# Designing a Minibinder for a Methanobrevibacter Resolvase

The target is a resolvase from Methanobrevibacter, possibly a single domain of it.

Target sequence: MSEDKIKVHITEALTSKKIIEITEAYPSLEIITCSKSIYNRIPKKYLSALEQLDITVKVEYNQGAKPKYSKELIEKVIKLKENGLTPKEIADIVELSTKKTYYILEKYSDIKLNNYKRKYTKEEKENIKQLKKEGLKPNKISEITNIPIRTIYYILNKK

Starting binder: SKEIMKEIIYLLEDMKEIIEEIKSIIDNVKNGDNGESEEEAREEIIMLLKQLRVAMVLIIKLLQ

In silico complex, binder last:
């Protein structure tokens, strides 16, 4: 968690606007990572500016650090856990390492509850539902609560 | 070029907003409690000054 505030990965071109946005979002940023293709396209002026700001740009091929597991595999792992199997037993069945299986369980065990859901309290969810009952449209609810409109729809449509 | 000048104008407008925010924080501390302590205001101003520096460094490099 604290490492993410020091390092950020970009998948799009680096512009003045993007640099402002990243540095505003991550005031302690020290490292920007990107693919070699993106790195080669960064204007030298931006690399010079980032260097002066003590921000290092690195080429990093750690695309596997973000889970690339299919939805079907994740659901299978979670279902097996719900049926009482240990992570080791699940790993054997789905042909993953025990470490990767444990990672899936730790990261995604709440995936059915967290689809478009962020860490919103029960009280916040009830407030959103109450605002809908009072006649507010989802876009207005999103504006008032500062919660993304997509999340508002998920909360309101969840049964 | 014209695109560089547009970027510089964007960065200058961002700096203007940051400066106004710093002034607002100082005014709130001077004129009484806005629920923010002097220490919290100082930390916020430092963060905003760091962001101001980002915009300035970008402008300088664009002009070089």
């Amino acid at each position: 968690m604290s490492e993410d505030k020091i390092k950020v990965h970009i998948t799009e071109a680096l512009t003045s606007k993007k640099i402002i946005e990243i540095t505003e979002a991550y005031p302690s940023l020290e490292i920007i990572t990107c693919s070699k293709s993106i790195y080669n396209r960064i204007p030298k002026k931006y690399l010079s500016a980032l260097e002066q700001l003590d921000i290092t740009v690195k080429v990093e091929y750690n695309q596997g650090a973000k889970p690339k597991y299919s939805k079907e595999l994740i659901e299978k792992v979670i279902k097996l856990k719900e049926n009482g199997l240990t992570p080791k037993e699940i790993a054997d069945i789905v042909e993953l390492s025990t470490k990767k299986t444990y990672y899936i369980l730790e990261k995604y065990s709440d995936i059915k509850l967290n689809n478009y859901k962020r860490k919103y309290t029960k009280e916040e969810k009830e407030n959103i539902k109450q605002l809908k009952k009072e006649g507010l449209k989802p876009n207005k609810i999103s504006e008032i609560t500062n919660i993304p409109i997509r999340t508002i729809y998920y909360i309101l449509n969840k049964k | 070029s014209k695109e560089i000048m547009k970027e510089i104008i964007y960065l200058l407008e961002d700096m203007k907003e940051i400066i106004e925010e710093i002034k607002s924080i100082i005014d709130n501390v001077k004129n009484g409690d806005n629920g923010e302590s002097e220490e919290e205001a100082r930390e916020e101003i430092i963060m905003l000054l760091k962001q101001l520096r980002v915009a300035m460094v970008l402008i300088i490099k664009l002009l070089q």

All structures and binding effects described here are computed rather than measured.

## The ends of the helices

The first design changes binder Glu7 to Lys and Gln64 to Met. Next to the starting binder, the first incumbent, it is predicted to bind far worse. Glu7, on helix 1, hydrogen-bonds to target Ser16 and Tyr46, while the terminal Gln64 only grazes target Lys45. The variant cannot be placed reliably. Losing the carboxylate is a plausible cause, though the changes are not separated.

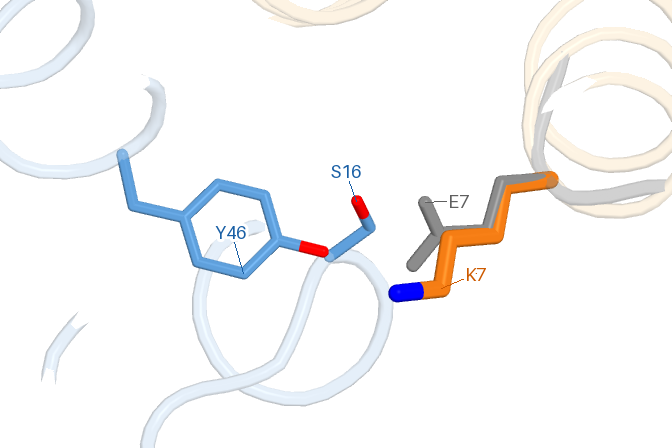
Glu7 to Lys on the earlier pose near Ser16 and Tyr46, with old side chains gray, new ones orange and target residues blue. Throughout, dashed lines are the polar contacts of just the one model drawn; the description keeps to bonds found in a majority of the models.

Carrying Lys61 to Phe, on helix 2, the binder forms a stronger predicted interaction and becomes the incumbent. Lysine hydrogen-bonds to target Ser48 and lies against Ser48 and Ala49. Phenylalanine gives up the bond, keeps the packing and reaches target Gln52, while binder Leu62 gains contact with target Tyr46. A broad nonpolar ring apparently suits this surface.

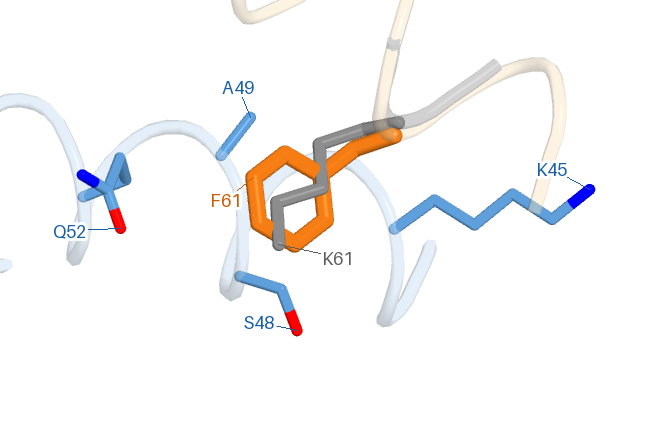
Lys61 to Phe beside target Lys45, Ser48, Ala49 and Gln52.

Changing Ile4 to Trp and Glu7 to Tyr greatly weakens predicted binding. Ile4 only brushes target Lys45, whereas Glu7 bonds to target Ser16 and Tyr46. No dependable pose emerges, and either added bulk or the missing carboxylate could be responsible.

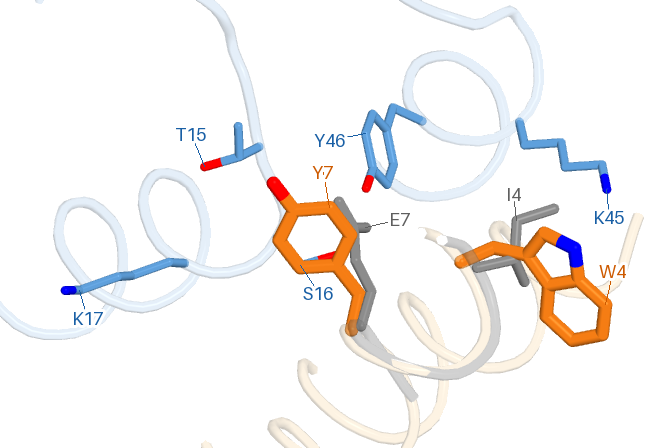
Ile4 to Trp and Glu7 to Tyr on the earlier pose, near target Ser16, Lys45 and Tyr46.

## Around target Ile20 and Thr23

The design with Leu11 to Phe and Leu58 to Glu is likely to bind far less avidly than the incumbent. The two leucines meet target Ile20 from different helices, with Leu11 also touching target Ser16, and Leu58 target Ile19 and Tyr46. The variant's position is uncertain, but a charge in this largely nonpolar patch would probably be costly.

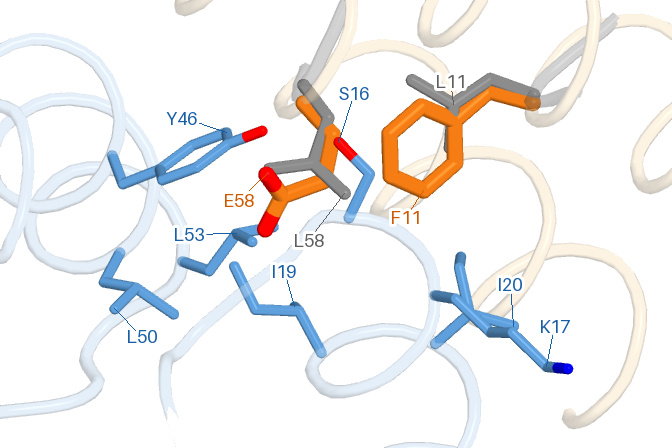
Leu11 to Phe and Leu58 to Glu on the earlier pose, around target Ile19, Ile20 and Tyr46.

Next to the incumbent, the Val54 to Thr variant binds worse in the prediction. Both side chains rest against target Thr23 and Leu53, but binder Gln51 loses its hydrogen bonds to target Thr23 and the Ile20 backbone. Threonine swaps a methyl for a hydroxyl, which may suit the neighbouring leucine poorly.

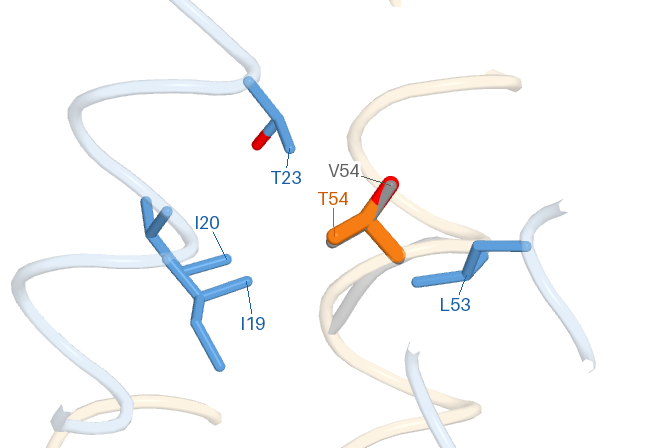
Val54 to Thr among target Ile19, Ile20, Thr23 and Leu53, with the old binder laid onto the new pose.

With Ile4 to Val and Leu11 to Lys, the modelled interaction is much weaker than the incumbent's, and no clear binding mode remains. Since Ile4 hardly reaches the target, suspicion falls on the charge replacing Leu11 against target Ser16 and Ile20, although it is not tested alone.

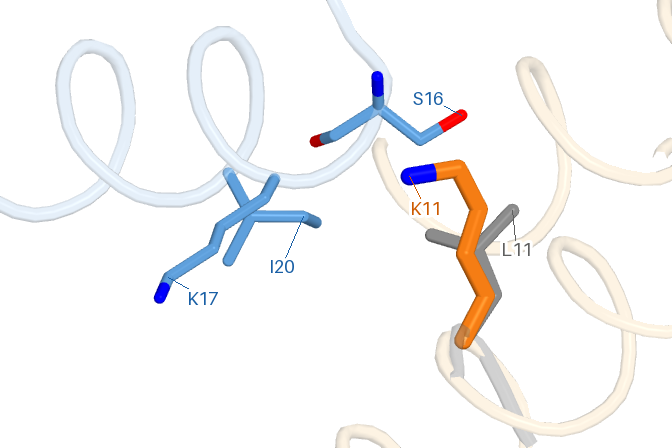
Leu11 to Lys on the earlier pose, facing target Ser16, Lys17 and Ile20.

The computed consequence of Gln51 to Met and Leu62 to Met is sharply weakened binding. Gln51 hydrogen-bonds to target Thr23 and the backbone of Ile20 and Glu24, a role methionine cannot readily fill. Leu62 touches target Tyr46 and bonds to Lys45 through its own backbone, which methionine could still do. Without a trustworthy pose, Gln51 is only the likelier explanation.

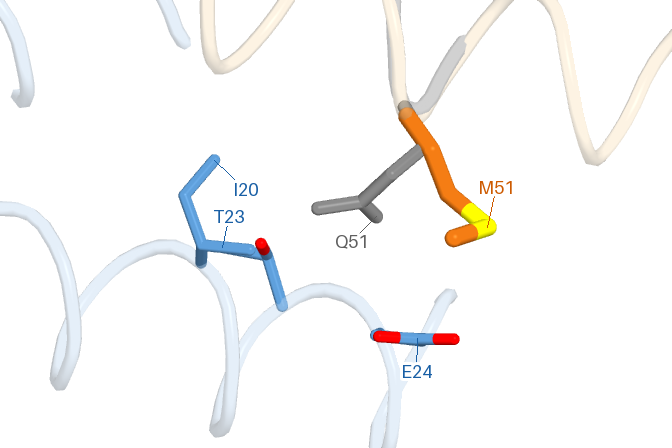
Gln51 to Met on the earlier pose, beside target Ile20, Thr23 and Glu24.

The design with Leu11 to Val and Val54 to Ile is expected to bind much less avidly, and it finds no convincing pose. Both changes preserve hydrophobicity, but one shortens the side chain against target Ile20 and the other enlarges the one against target Thr23 and Leu53. Shape may therefore matter at one or both positions.

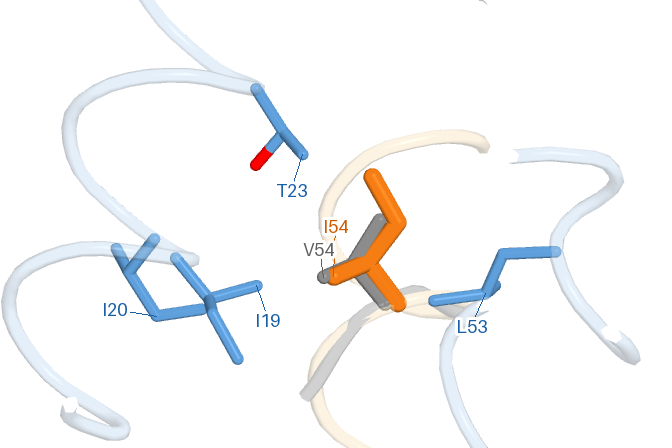
Val54 to Ile on the earlier pose, among target Ile19, Ile20, Thr23 and Leu53.

## The flanks of the interface

Next to the incumbent, the design with Tyr10 to Trp and Asp14 to Tyr is predicted to bind far better, and it takes over. Tyr10 lies against target Lys17, and tryptophan extends that contact to Ile20. Asp14 scarcely reaches target Ile20, whereas tyrosine packs against Ile20 and Glu24 and hydrogen-bonds to the latter. Covering more of Ile20 and removing an acid near Glu24 could both help, but the credit belongs to the pair.

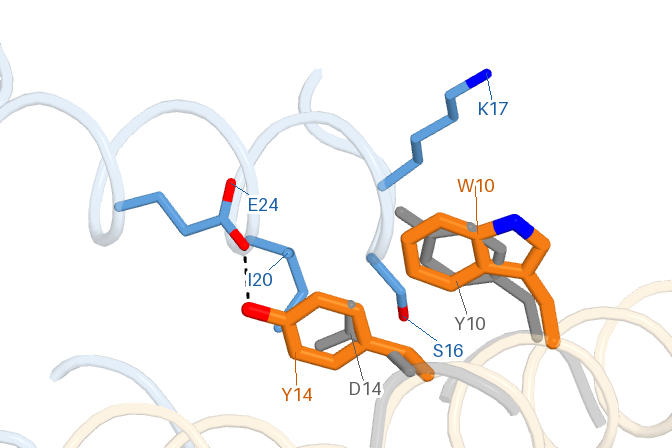
Tyr10 to Trp and Asp14 to Tyr along target Ser16, Lys17, Ile20 and Glu24.

Carrying Tyr14 to Trp and Phe61 to His, the binder makes a weaker predicted interaction than the incumbent. Trp14 keeps target Ile20 but loses both packing and bonding with Glu24. His61 hydrogen-bonds to target Ser48 and Gln52 but no longer packs against Gln52, and binder Gln51 loses its bond to the target Ile20 backbone. The new polar contacts seem not to repay these losses.

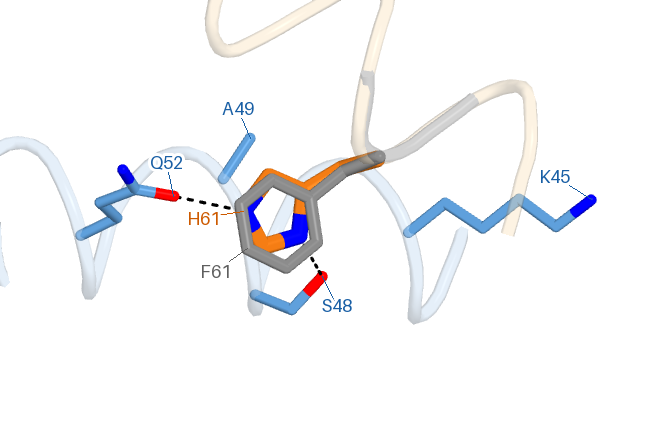
Phe61 to His beside target Ser48, Ala49 and Gln52, with the old binder laid onto the new pose.

## The centre and its surroundings

Changing Gln51 to Phe and Leu58 to Arg severely weakens computed binding and leaves the placement unresolved. Phenylalanine cannot reproduce the glutamine's bonds to target Ile20 and Thr23. Arginine brings a long, charged side chain to where leucine fits against target Ser16, Ile19, Ile20 and Tyr46. Either might suffice.

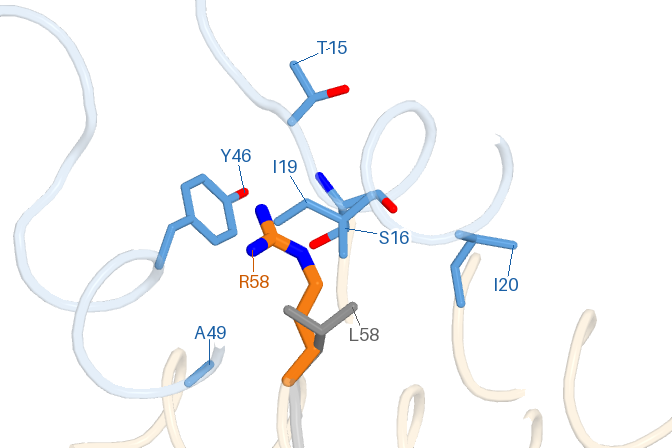
Leu58 to Arg on the earlier pose, near target Ser16, Ile19, Ile20 and Tyr46.

The design with Leu11 to Tyr and Tyr14 to Met is likely to bind far less avidly, again without a reliable pose. It replaces a compact contact with target Ser16 and Ile20 by a ring and removes the hydroxyl that bonds to target Glu24. Every replacement of Leu11 so far fares badly, but always alongside another change.

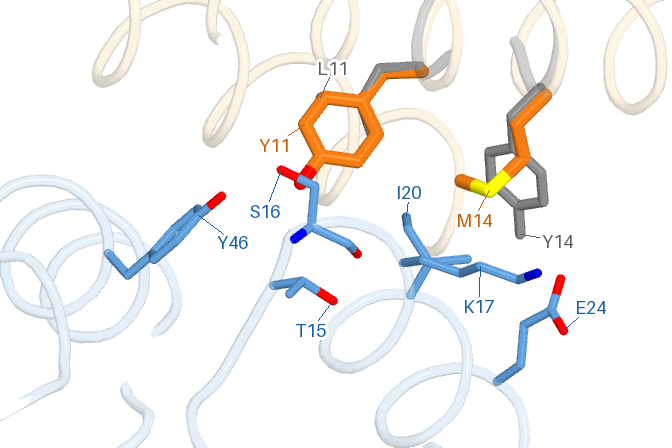
Leu11 to Tyr and Tyr14 to Met on the earlier pose, near target Ser16, Ile20 and Glu24.

The Lys50 to Arg variant is predicted to bind about as well as the incumbent, which stays. Neither side chain makes a lasting target contact, and the charge is conserved. Binder Val54 gains contact with target Ile20 while Gln51 loses its bond to that residue's backbone, with no evident net effect.

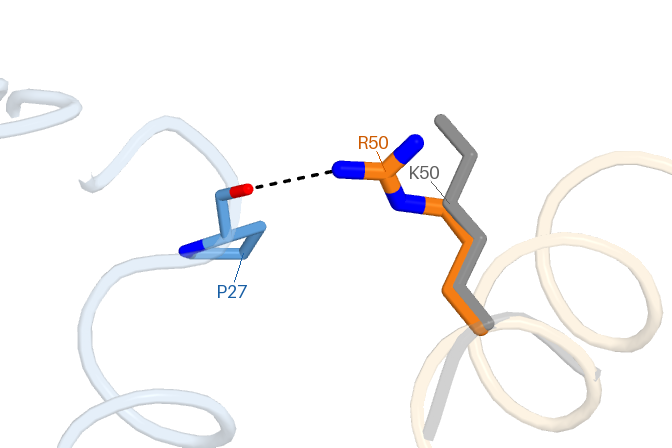
Lys50 to Arg near target Pro27, with the old binder laid onto the new pose.

With Leu58 to Asn, the modelled interaction is far weaker than the incumbent's, and no credible pose is found. Here the change stands alone. Asparagine is similar in size but polar, so, together with the glutamate and arginine designs, it suggests that target Ile19, Ile20 and Tyr46 need a hydrophobic partner.

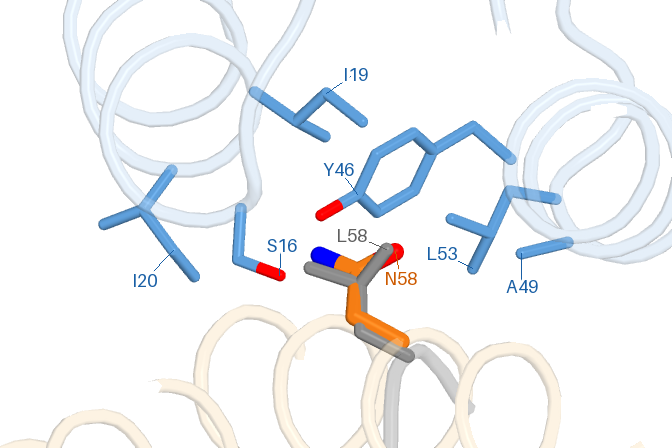
Leu58 to Asn on the earlier pose, among target Ser16, Ile19, Ile20 and Tyr46.

The predicted consequence of Glu40 to Asp is essentially preserved binding, and the incumbent is kept. This helix 2 position has no persistent target contact before or after, so shortening the acid probably goes unnoticed.

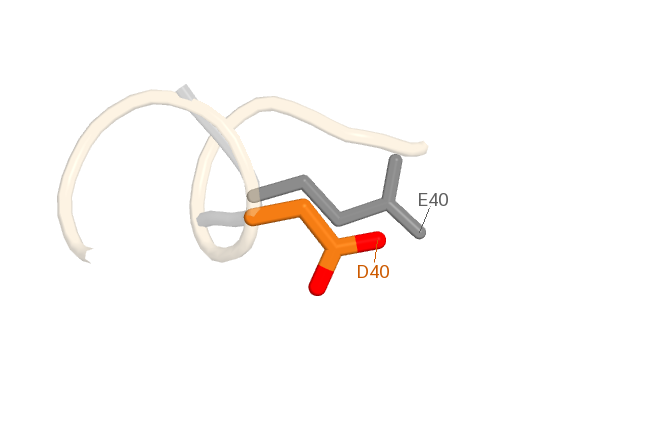
Glu40 to Asp, with no target residue close enough to be drawn.

Val54 to Thr, now tried alongside Trp10 and Tyr14, is expected to bind less avidly than the incumbent. This time threonine keeps target Leu53 but loses Thr23. The details differ between the two backgrounds, yet both point to a preference for valine's nonpolar surface.

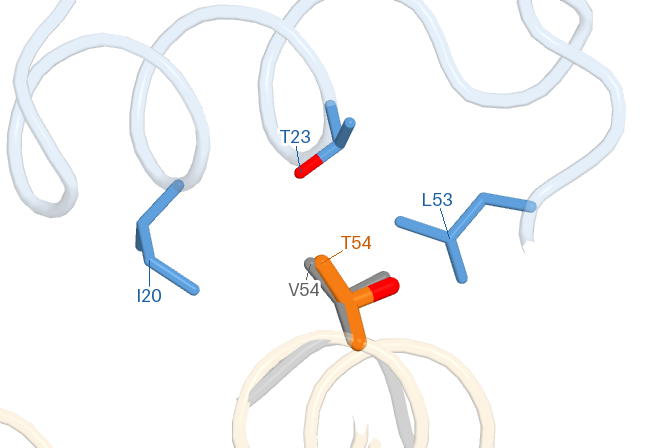
Val54 to Thr beside target Ile20, Thr23 and Leu53, with the old binder laid onto the new pose.

Next to the incumbent, the Ala55 to Leu variant is predicted to bind worse. Alanine only skims target Ile20, whereas leucine packs against it, and binder Arg53 gains contact with target Leu53. However, binder Leu11 loses target Ser16 and Ile20, and Glu7 loses its bond to the Ser16 backbone. The larger side chain seems to crowd helix 1 away from the target.

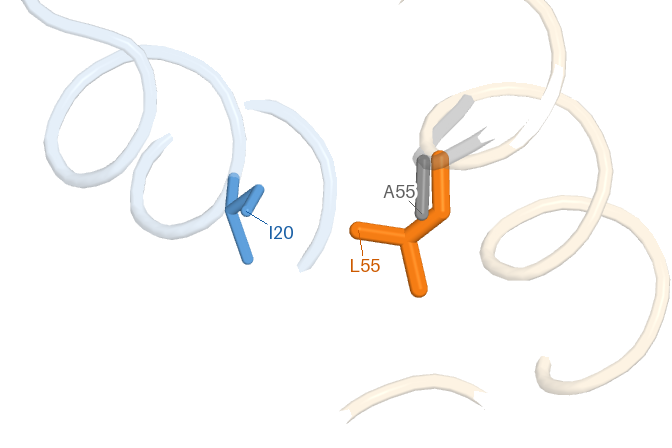
Ala55 to Leu against target Ile20.

## What the target asks of a binder

The best design carries Lys61 to Phe, Tyr10 to Trp and Asp14 to Tyr. It is predicted to bind far better than the starting binder, with a confidently modelled interface.

Final binder: SKEIMKEIIWLLEYMKEIIEEIKSIIDNVKNGDNGESEEEAREEIIMLLKQLRVAMVLIIFLLQ

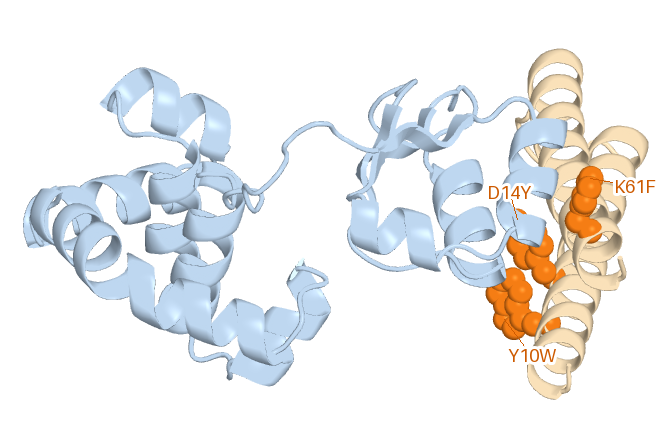
The final complex, with the target pale blue, the binder pale orange and side chains that differ from the start as orange spheres.

The predictions favor a closely fitted hydrophobic centre: binder Leu11 and Leu58 on target Ile20, and Val54 on target Thr23 and Leu53. Binder Val57, never varied, extends it across target Ala49, Gln52 and Leu53. On the flanks they favor aromatics, with Trp10 and Tyr14 together covering target Lys17, Ile20 and Glu24, and Phe61 over target Ser48, Ala49 and Gln52.

Binder Glu7 and Gln51 appear worth keeping for their hydrogen bonds, the former to target Ser16 and Tyr46 and the latter to Thr23 and the Ile20 backbone. The evidence for both, as for Leu11, comes from paired changes. Binder positions 40 and 50 tolerate conservative swaps. The clearest things to avoid are polar side chains at binder positions 54 and 58, and bulk at 55, where a new contact comes at the expense of existing ones.